Recognition of the archaeal UPF0235 protein EYG25_03725 by an antibody Fv

The site on the archaeal UPF0235 protein EYG25_03725 posed a problem of mixed chemistry. Its strands offered backbone hydrogen bonds and nonpolar side chains, but these lay among acidic and basic groups that are costly to strip of water. A binder had to cover the former while accommodating the latter. All structures and outcomes described here were computed, and no affinity was measured.

Target sequence: MAGAALQAIEGGTLLTLRVAPGASRDALGEFNEWRGALAVRVSTPASSGRANRALLKLLERELRLEPGSAELLCGHRSRSKQVRLPLPYDEATNRLAEALR

Starting Fv: VH: DVQLQESGPSLVKPSQTLSLTCSVTGDDIEDGIWSWIRKFPGNRLEYMGYVRRSGSAKYNPSLKSRISITRDTSKNQYYLDLNSVTTEDTATYYCANGLLDYWGQGTLVTVSA VL: DIVLTQSPATLSVTPGNSVSLSCRASQSVGESLHWYQQKSHESPRLLIKYASRRASGIPSRFRGRGRGTRFRLSINSVETEDFGMYFCQQSVKSPRTFGGGTKLEIK

Predicted structure:
């Protein structure tokens, strides 16, 4: 389930996301097993680092991470983004599963 | 689109410090990690290190204490300092983002007396 | 350090034929293995991330596969713009490392 969107990386766990900016509210969406990505909506307009920052804040809140600890590694101007979470793989898997329930 | 551009001297004398700047446009550097890579004559690539969102850096151990990677988020720039260079440090230097999907054009730095 | 060994060092091919490039890791990297193309006087271009996921804008003739220590990059029906250097890169263990490269050249 969540495993297809999570991969090991130096320094933590990489989460693959598909982001829809401009939504009415920030929210984690459904996991797409076929695409290996978690859908995420953010209310911030698509055109700036503000959407990226909003995404990171949402992930930190939902996964109970230290503020400022999630890091964008790939896809700065793409809806397909990859974020490093400062968690071991198993812990990231557990917290993501819990947040999606 | 995100663009990265290296700048700095093309010639550095042995024992001096090699200093390069990466200017990033099209997104803020604050939220990601930002890398330096070099390519030696003969096509060998070396990942030198990165600066992370906290402002701290992680370095390739092969460069030991000679390397420093820092950033200035207000200028949207990050920097490479490589101390005590030798001719073995002659290479093309690239800046890049965290998973290396955006690269600068590269800058050749020659270390020669 | 994780050593990535690429083979062959040089691969000569006639446009229209298909090729396969190999990358072997000295220890498991899971799926954290990426492929780059670099043409003369250009920066590296990301082709494949995480063993098999094509990067944005990469033609479907490029396909990656593998896990653990053995990885391959396939190029179906090579085109003239495909000639150049190909590098693999692992991101699971510090320091991140690149392979020595494979030169793809016209036969």
């Amino acid at each position: 389930m969540a495993g297809a969107a999570l991969q090991a990386i130096e320094g933590g766990t990489l989460l693959t996301l598909r982001v829809a900016p401009g939504a009415s509210r920030d929210a984690l969406g459904e996991f797409n097993e076929w695409r290996g990505a978690l859908a995420v909506r953010v209310s911030t307009p698509a055109s700036s680092g503000r959407a990226n920052r909003a995404l990171l804040k949402l992930l930190e809140r939902e996964l109970r991470l230290e503020p400022g600890s999630a890091e964008l590694l790939c896809g700065h101007r793409s809806r397909s983004k990859q974020v490093r979470l400062p968690l071991p793989y198993d812990e990231a898997t557990n917290r993501l599963a819990e947040a999606l329930r | 689109d995100v663009q990265l551009q290296e700048s700095g001297p093309s010639l550095v004398k042995p024992s001096q410090t090699l200093s390069l700047t990466c200017s990033v446009t099209g997104d803020d550097i604050e939220d990601g990690i930002w890398s330096w890579i070099r390519k030696f004559p003969g096509n060998r690539l070396e990942y030198m290190g990165y600066v992370r969102r906290s402002g701290s850096a992680k370095y390739n151990p092969s460069l030991k204490s000679r390397i420093s990677i820092t950033r200035d988020t207000s200028k949207n720039q990050y920097y490479l300092d490589l101390n005590s260079v030798t001719t073995e440090d002659t290479a093309t230097y690239y800046c890049a983002n965290g998973l290396l999907d955006y690269w600068g054009q590269g800058t050749l730095v020659t270390v020669s007396a | 350090d994780i050593v990535l060994t690429q083979s062959p060092a040089t691969l000569s091919v006639t446009p229209g034929n298909s090729v396969s490039l190999s990358c072997r890791a000295s220890q498991s990297v899971g799926e954290s293995l990426h492929w780059y193309q670099q043409k003369s006087h250009e920066s590296p271009r990301l082709l494949i991330k995480y063993a098999s996921r094509r990067a944005s804008g990469i033609p479907s003739r490029f396909r990656g596969r593998g896990r653990g220590t053995r990885f391959r990059l396939s190029i179906n029906s090579v085109e003239t713009e495909d000639f150049g250097m190909y590098f693999c890169q692992q991101s699971v263990k510090s320091p991140r490392t690149f392979g020595g490269g494979t030169k793809l050249e016209i036969k």

The prefixes H: and L: denote the antibody's heavy and light chains, and residues without a prefix belong to the target. Numbering is sequential along each chain. Each trial was compared with the parent sequence, meaning the best design up to that point.

Trial 1. L:Tyr50Phe, when placed in the parent sequence, shifted predicted binding favorably. The CDR-L2 tyrosine had packed against Gln7 and Leu14, and phenylalanine kept these contacts while also reaching Ile9. The hydroxyl had made no hydrogen bond to the target, so removing it probably suited this largely nonpolar patch. Elsewhere, H:Arg53 and H:Asn97 gained hydrogen bonds to the backbone of Gly68 and Leu73, respectively. The substitution was carried forward.

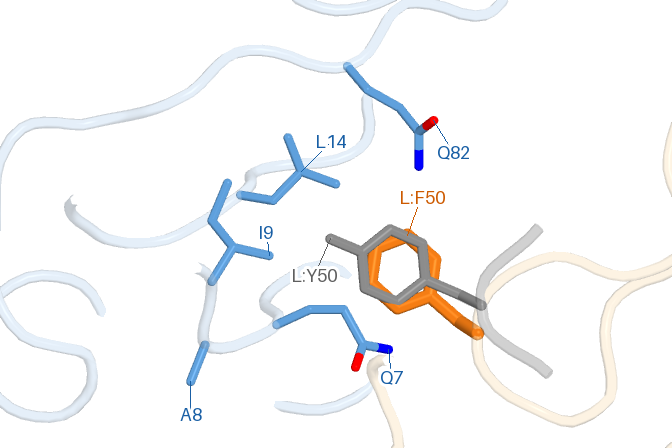
L:Tyr50Phe near Gln7, Ile9 and Leu14, with the old side chain in gray, the new one in orange and target residues in blue. Each close-up shows one of several predicted models, with close polar atoms joined by dashes; the text counts only contacts that most of the models share.

Trial 2. Grafting H:Ile33Phe onto the parent sequence greatly loosened its predicted grip. The CDR-H1 isoleucine had rested on the strand residues Glu71 and Leu73, whereas the variant could not be placed reliably on the target. The aromatic ring may have been too large for that space. The parent was kept.

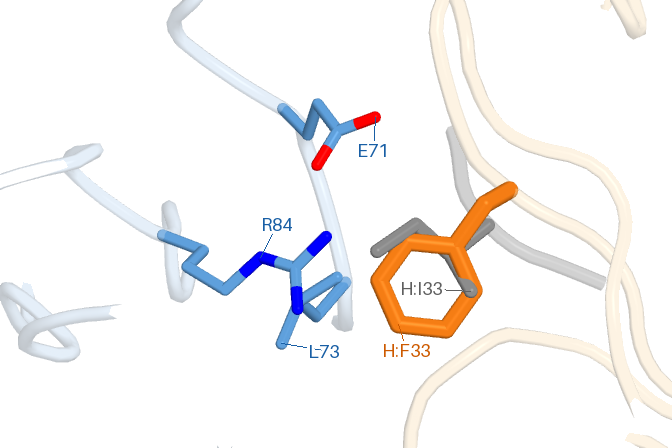
H:Ile33Phe beside Glu71, Leu73 and Arg84.

Trial 3. H:Gly32Phe, H:Ile33Lys and L:Ser91Lys together were flagged for a possible large loss of affinity and were set aside. H:Gly32 had only grazed Leu72 and His76, H:Ile33 had covered Leu73, and L:Ser91 in CDR-L3 had paired backbones with Glu10. No dependable model of the complex emerged. Crowding or burial of a new charge was plausible, but no single substitution could be blamed.

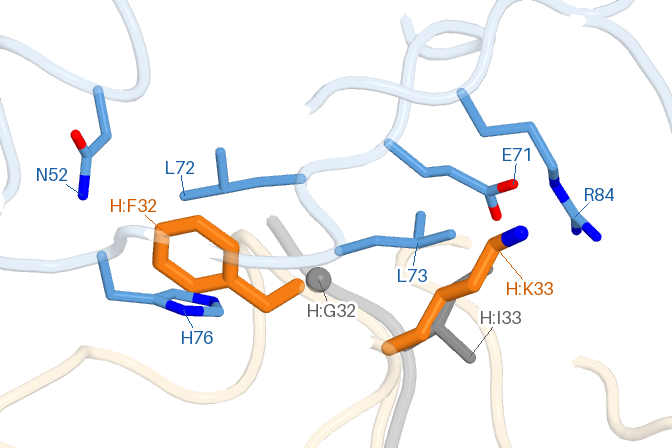
H:Ile33Lys and H:Gly32Phe, superposed on the parent's pose, near Glu71, Leu72, Leu73 and His76.

Trial 4. H:Gly98Ala, L:Phe50Tyr and L:Ser91Gly shifted predicted binding sharply for the worse and were not retained. The alanine in CDR-H3 packed on Leu73, which glycine had scarcely met, and L:Gly91 kept the backbone bond to Glu10. The restored tyrosine lost Ile9, while the hydrogen bonds from H:Gly26 to Arg77 and from H:Tyr50 to Glu10 disappeared. The added methyl may have displaced the binder, although its effect was not isolated.

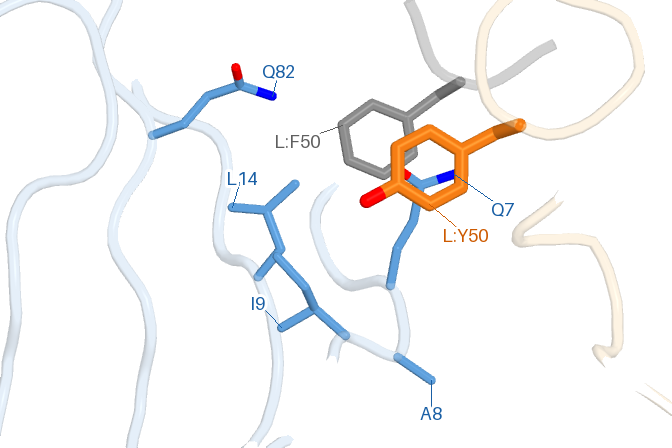
L:Phe50Tyr beside Gln7, Ile9 and Leu14.

Trial 5. Grafting H:Gly98Asp, L:Lys93Arg and L:Ser94Lys onto the parent sequence weakened its modelled hold severely, and the set was dropped. H:Gly98 had lain at the edge of Leu73, while in CDR-L3 L:Lys93 had brushed Glu10 and L:Ser94 had packed against it. The variant's binding geometry was left uncertain. A carboxylate beside a leucine could be costly to desolvate, though the other substitutions may have contributed.

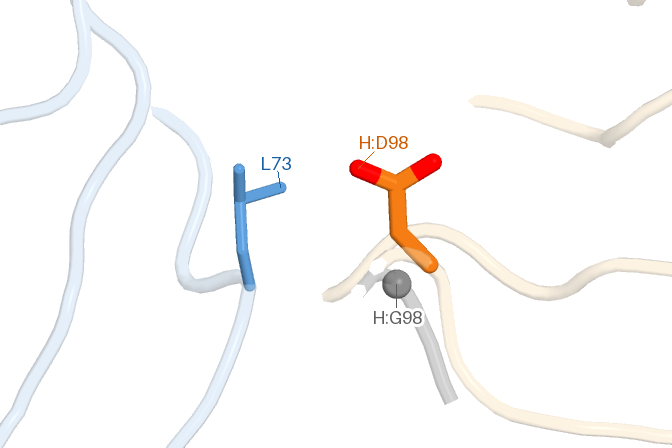
H:Gly98Asp next to Leu73.

Trial 6. The combination of H:Ile33Tyr, H:Arg53Tyr and L:Lys49Ile signalled a possible steep fall in affinity and was discarded. H:Arg53 in CDR-H2 had formed a salt bridge with Glu60 and hydrogen bonds to the backbone of Gly68 and Ala70. The framework residue L:Lys49 had bonded to Gln82. No trustworthy pose remained, perhaps because the set removed both charged donors while putting another ring where H:Ile33 had met Leu73.

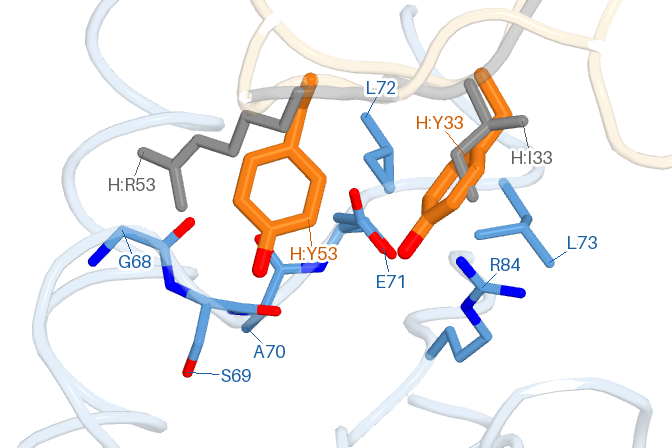
H:Arg53Tyr and H:Ile33Tyr, superposed on the parent's pose, near Gly68, Ala70, Glu71 and Leu73.

Trial 7. H:Arg53Gln, H:Leu99Trp and L:Phe50Tyr, placed in the parent sequence, moved predicted binding strongly in the unfavorable direction. The complex could not be modelled with confidence. Glutamine lacked the charge to pair with Glu60, tryptophan may have overfilled the CDR-H3 leucine's place against Leu14, Leu73 and Gln82, and tyrosine undid the change that had reached Ile9. None was carried forward.

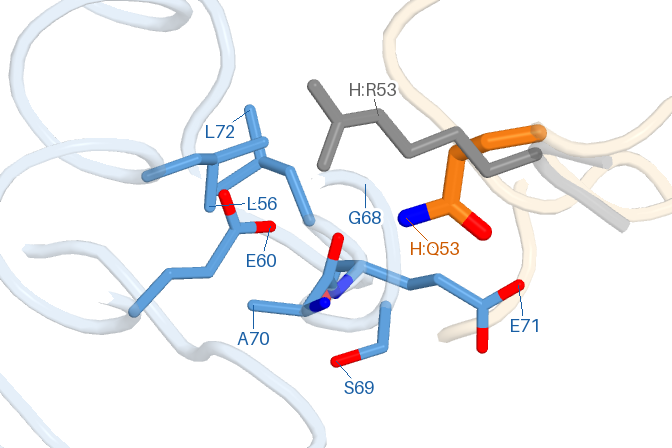
H:Arg53Gln, superposed on the parent's pose, near Glu60, Gly68, Ala70 and Glu71.

Trial 8. Grafting L:Lys93His onto the parent sequence left its predicted grip about the same. Lysine had made only a glancing contact with Glu10, and histidine made no stable contact, suggesting that this side chain mattered little. Nearby, L:Val92 lost its backbone bond to Glu10 but gained packing on Ala8 and Ile9. The parent was kept.

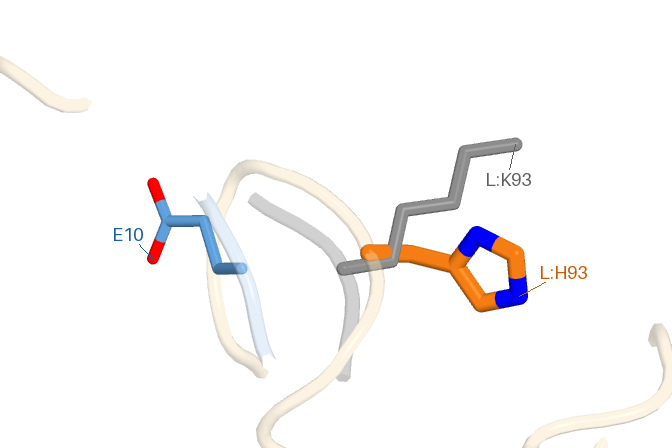
L:Lys93His near Glu10.

Trial 9. H:Gly26Met, H:Asp31Ser and L:Ser91Gly were flagged for a possible gain in affinity, and all three entered the parent sequence. In CDR-H1, methionine preserved the backbone bond to Arg77 and added packing against it. H:Ser31 gave up the aspartate's salt bridge to Arg53 and its contact with Leu56, but still paired backbones with Leu72, as L:Gly91 did with Glu10. The salt bridge thus appeared dispensable, possibly because it barely repaid the cost of holding a charge beside Leu56. Credit could not be divided among the substitutions.

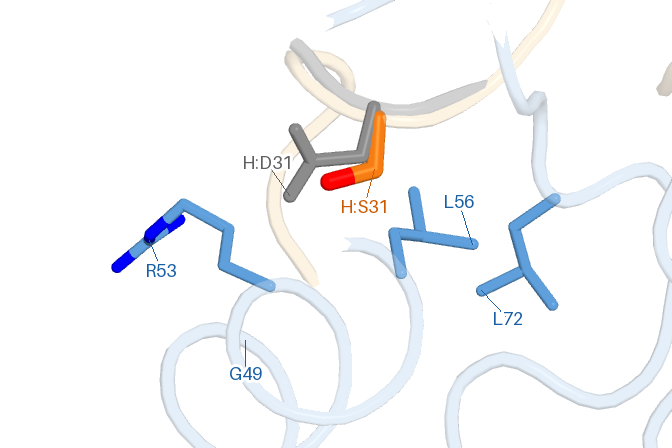
H:Asp31Ser beside Arg53, Leu56 and Leu72.

Trial 10. H:Asp28Glu shifted predicted binding unfavorably and was not kept. Either acid at this CDR-H1 position formed a salt bridge with Arg53. Around it, H:Asp1 and H:Val2 lost contacts with Arg77 and His76, H:Met26 ceased to pack on Arg77, and H:Asp27 gained a bond to His76. These rearrangements did not clearly explain the result.

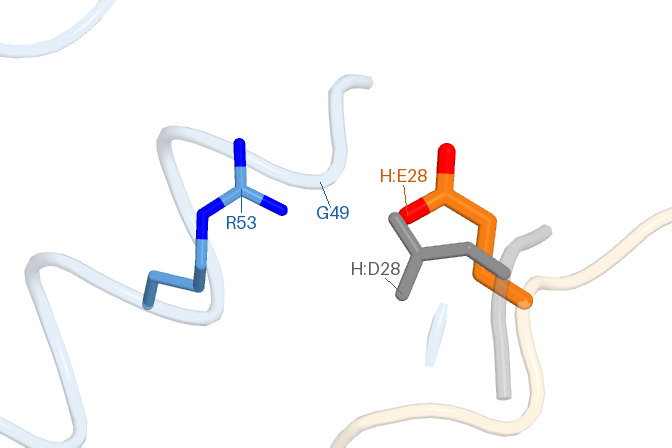
H:Asp28Glu near Gly49 and Arg53.

Trial 11. Grafting L:Ser94Asp onto the parent sequence markedly loosened its computed grip, and it was rejected. Serine had packed against Glu10, whereas aspartate brought a negative charge close to that carboxylate. Repulsion was the likely cause. Distant hydrogen bonds from H:Asp1 and H:Met26 to Arg77 were also lost.

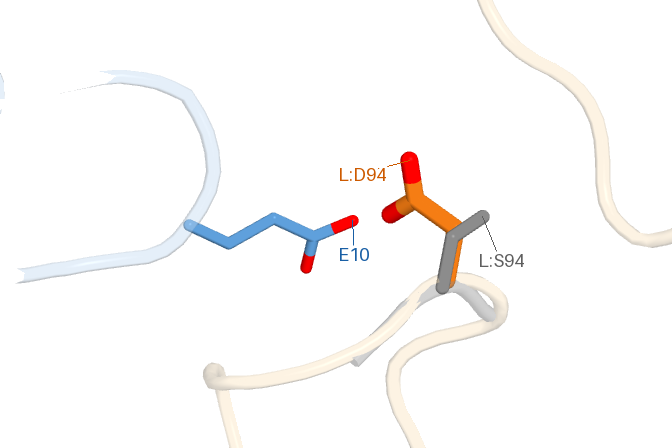
L:Ser94Asp beside Glu10, with the old binder superposed on the new pose.

Trial 12. H:Ser31Gly with H:Ile33Gln pointed to a possible major loss of affinity, so the parent stood. Glycine maintained the backbone pairing with Leu72. Glutamine still packed on Glu71 and Leu73 and added a hydrogen bond to Glu71, but lost the isoleucine's contact with Arg84. H:Tyr50 also lost its bonds to Glu10 and Arg84. The new polar bond apparently did not compensate, although a more flexible backbone at H:Gly31 could have shared the responsibility.

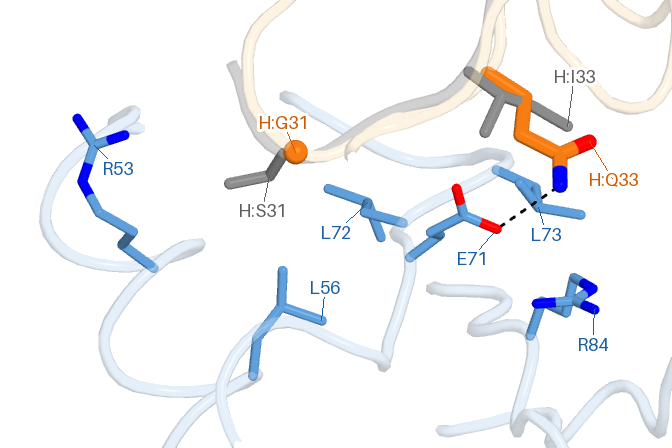
H:Ile33Gln and H:Ser31Gly near Glu71, Leu72, Leu73 and Arg84.

Trial 13. H:Ser31Leu and L:Val92Leu, placed in the parent sequence, shifted predicted binding favorably and were both carried forward. Serine had offered only its backbone bond to Leu72, and leucine added packing on the helix residues Asn52, Arg53 and Leu56. L:Leu92 reproduced the valine's contacts with Ala8, Ile9 and Glu10. Covering the helix was a plausible source of the gain, but neither substitution was tested alone. The improvement came even though H:Met26 no longer packed on Arg77.

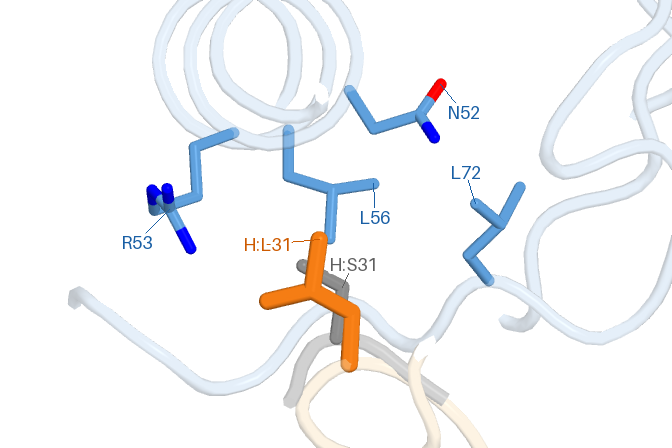
H:Ser31Leu beside Asn52, Arg53, Leu56 and Leu72.

Trial 14. Grafting H:Asp27Tyr and H:Arg53Asn onto the parent sequence greatly reduced its predicted hold, and the pair was abandoned. Tyrosine exchanged the aspartate's hydrogen bond to His76 for one to the Arg77 backbone, packing on both residues. Asparagine still bonded to the backbone of Gly68 and Ala70 but could not replace the salt bridge to Glu60. H:Lys58 also lost its salt bridge to Glu10. The missing ion pairs may have outweighed the added packing.

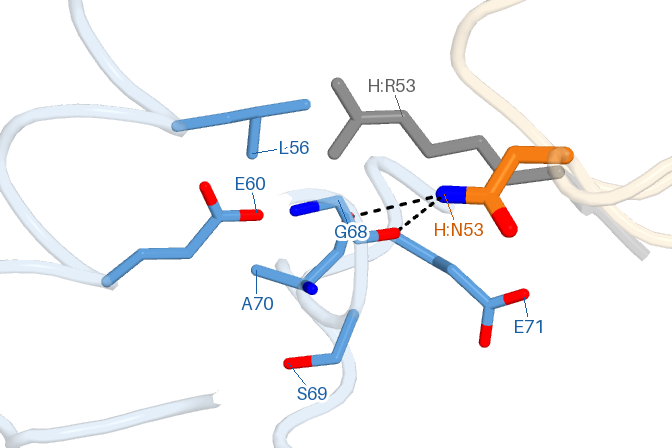
H:Arg53Asn near Glu60, Gly68, Ala70 and Glu71.

Trial 15. H:Met26Gly, H:Asp28Tyr and L:Phe50Tyr were flagged for a possible loss of affinity and were left out. Glycine retained the backbone bond to Arg77, but H:Tyr28 hardly reached His76, to which the aspartate's backbone had bonded. L:Tyr50 again lacked the Ile9 contact, which, in light of trial 1, probably accounted for some of the decline.

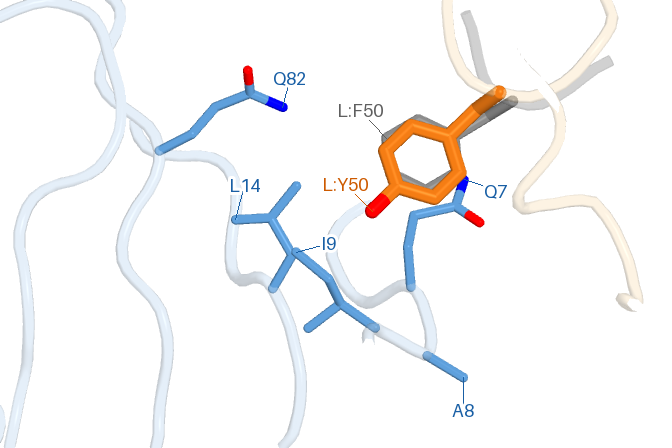
L:Phe50Tyr near Gln7, Ala8, Ile9 and Leu14.

Trial 16. H:Arg53Leu and H:Leu99Ile gave a large unfavorable shift in predicted binding, and the parent was retained. H:Leu53 lost the arginine's salt bridge and hydrogen bonds and only skimmed Gly68 and Glu71. H:Ile99 kept Leu73 and met Cys74 but lost Leu14 and Gln82, suggesting that side-chain shape mattered there as well as hydrophobicity. H:Tyr50 also lost contact with Glu10 and Arg84.

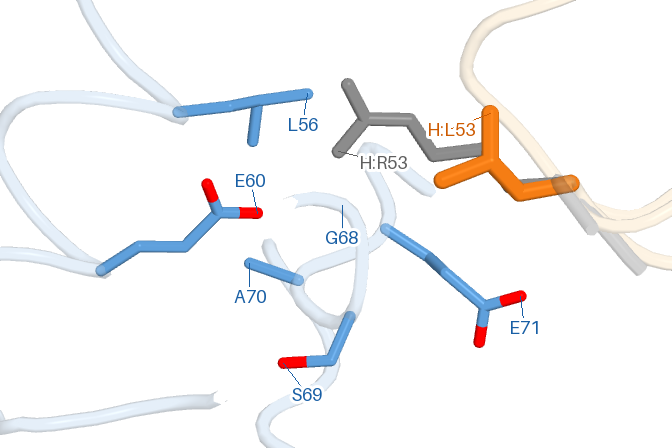
H:Arg53Leu near Glu60, Gly68, Ala70 and Glu71.

Trial 17. Grafting H:Met26Gly, H:Leu31Phe and L:Phe50Tyr onto the parent sequence loosened its predicted grip, and they were not adopted. H:Phe31 touched the same helix residues as leucine, while the backbone bond at H:Gly26 moved from Arg77 to His76. L:Tyr50 once more lost Ile9, and L:Arg53 lost its bond to the Ala4 backbone. With two reversions present, the decline could not be assigned to H:Phe31.

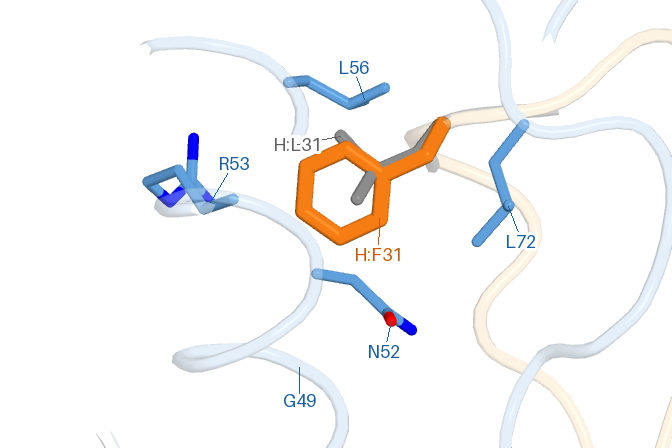
H:Leu31Phe beside Asn52, Arg53, Leu56 and Leu72.

The best design overall was that of trial 13, which differed from the start by H:Gly26Met, H:Asp31Leu, L:Tyr50Phe, L:Ser91Gly and L:Val92Leu. It was predicted to bind far better than the starting Fv, and its interface was modelled with confidence.

Final Fv: VH: DVQLQESGPSLVKPSQTLSLTCSVTMDDIELGIWSWIRKFPGNRLEYMGYVRRSGSAKYNPSLKSRISITRDTSKNQYYLDLNSVTTEDTATYYCANGLLDYWGQGTLVTVSA VL: DIVLTQSPATLSVTPGNSVSLSCRASQSVGESLHWYQQKSHESPRLLIKFASRRASGIPSRFRGRGRGTRFRLSINSVETEDFGMYFCQQGLKSPRTFGGGTKLEIK

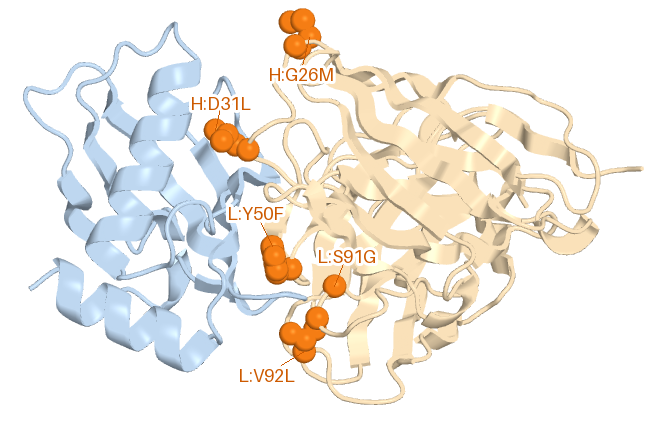
The whole final complex, with the target in pale blue, the binder in pale orange and side chains that differ from the start as orange spheres.

For this target, the predictions favored well-fitted nonpolar side chains: L:Phe50 against Ile9 and Leu14, H:Ile33 and H:Leu99 around Leu73 and, less certainly, H:Leu31 against the helix at Leu56. Backbone pairing joined H:Leu31 to Leu72, and L:Gly91 and L:Leu92 to Glu10. The favored designs also kept a long cationic side chain, H:Arg53, reaching Glu60, and surrounded Glu10 with H:Tyr50, H:Lys58, L:Arg96 and the small, neutral L:Ser94.

The clearest things to avoid were an aromatic ring in place of H:Ile33, an acid in place of L:Ser94, a hydroxyl on L:Phe50 and glutamate in place of H:Asp28. Every variant that replaced H:Arg53, H:Gly98 or H:Leu99 was also predicted to bind far worse, although each carried other substitutions as well.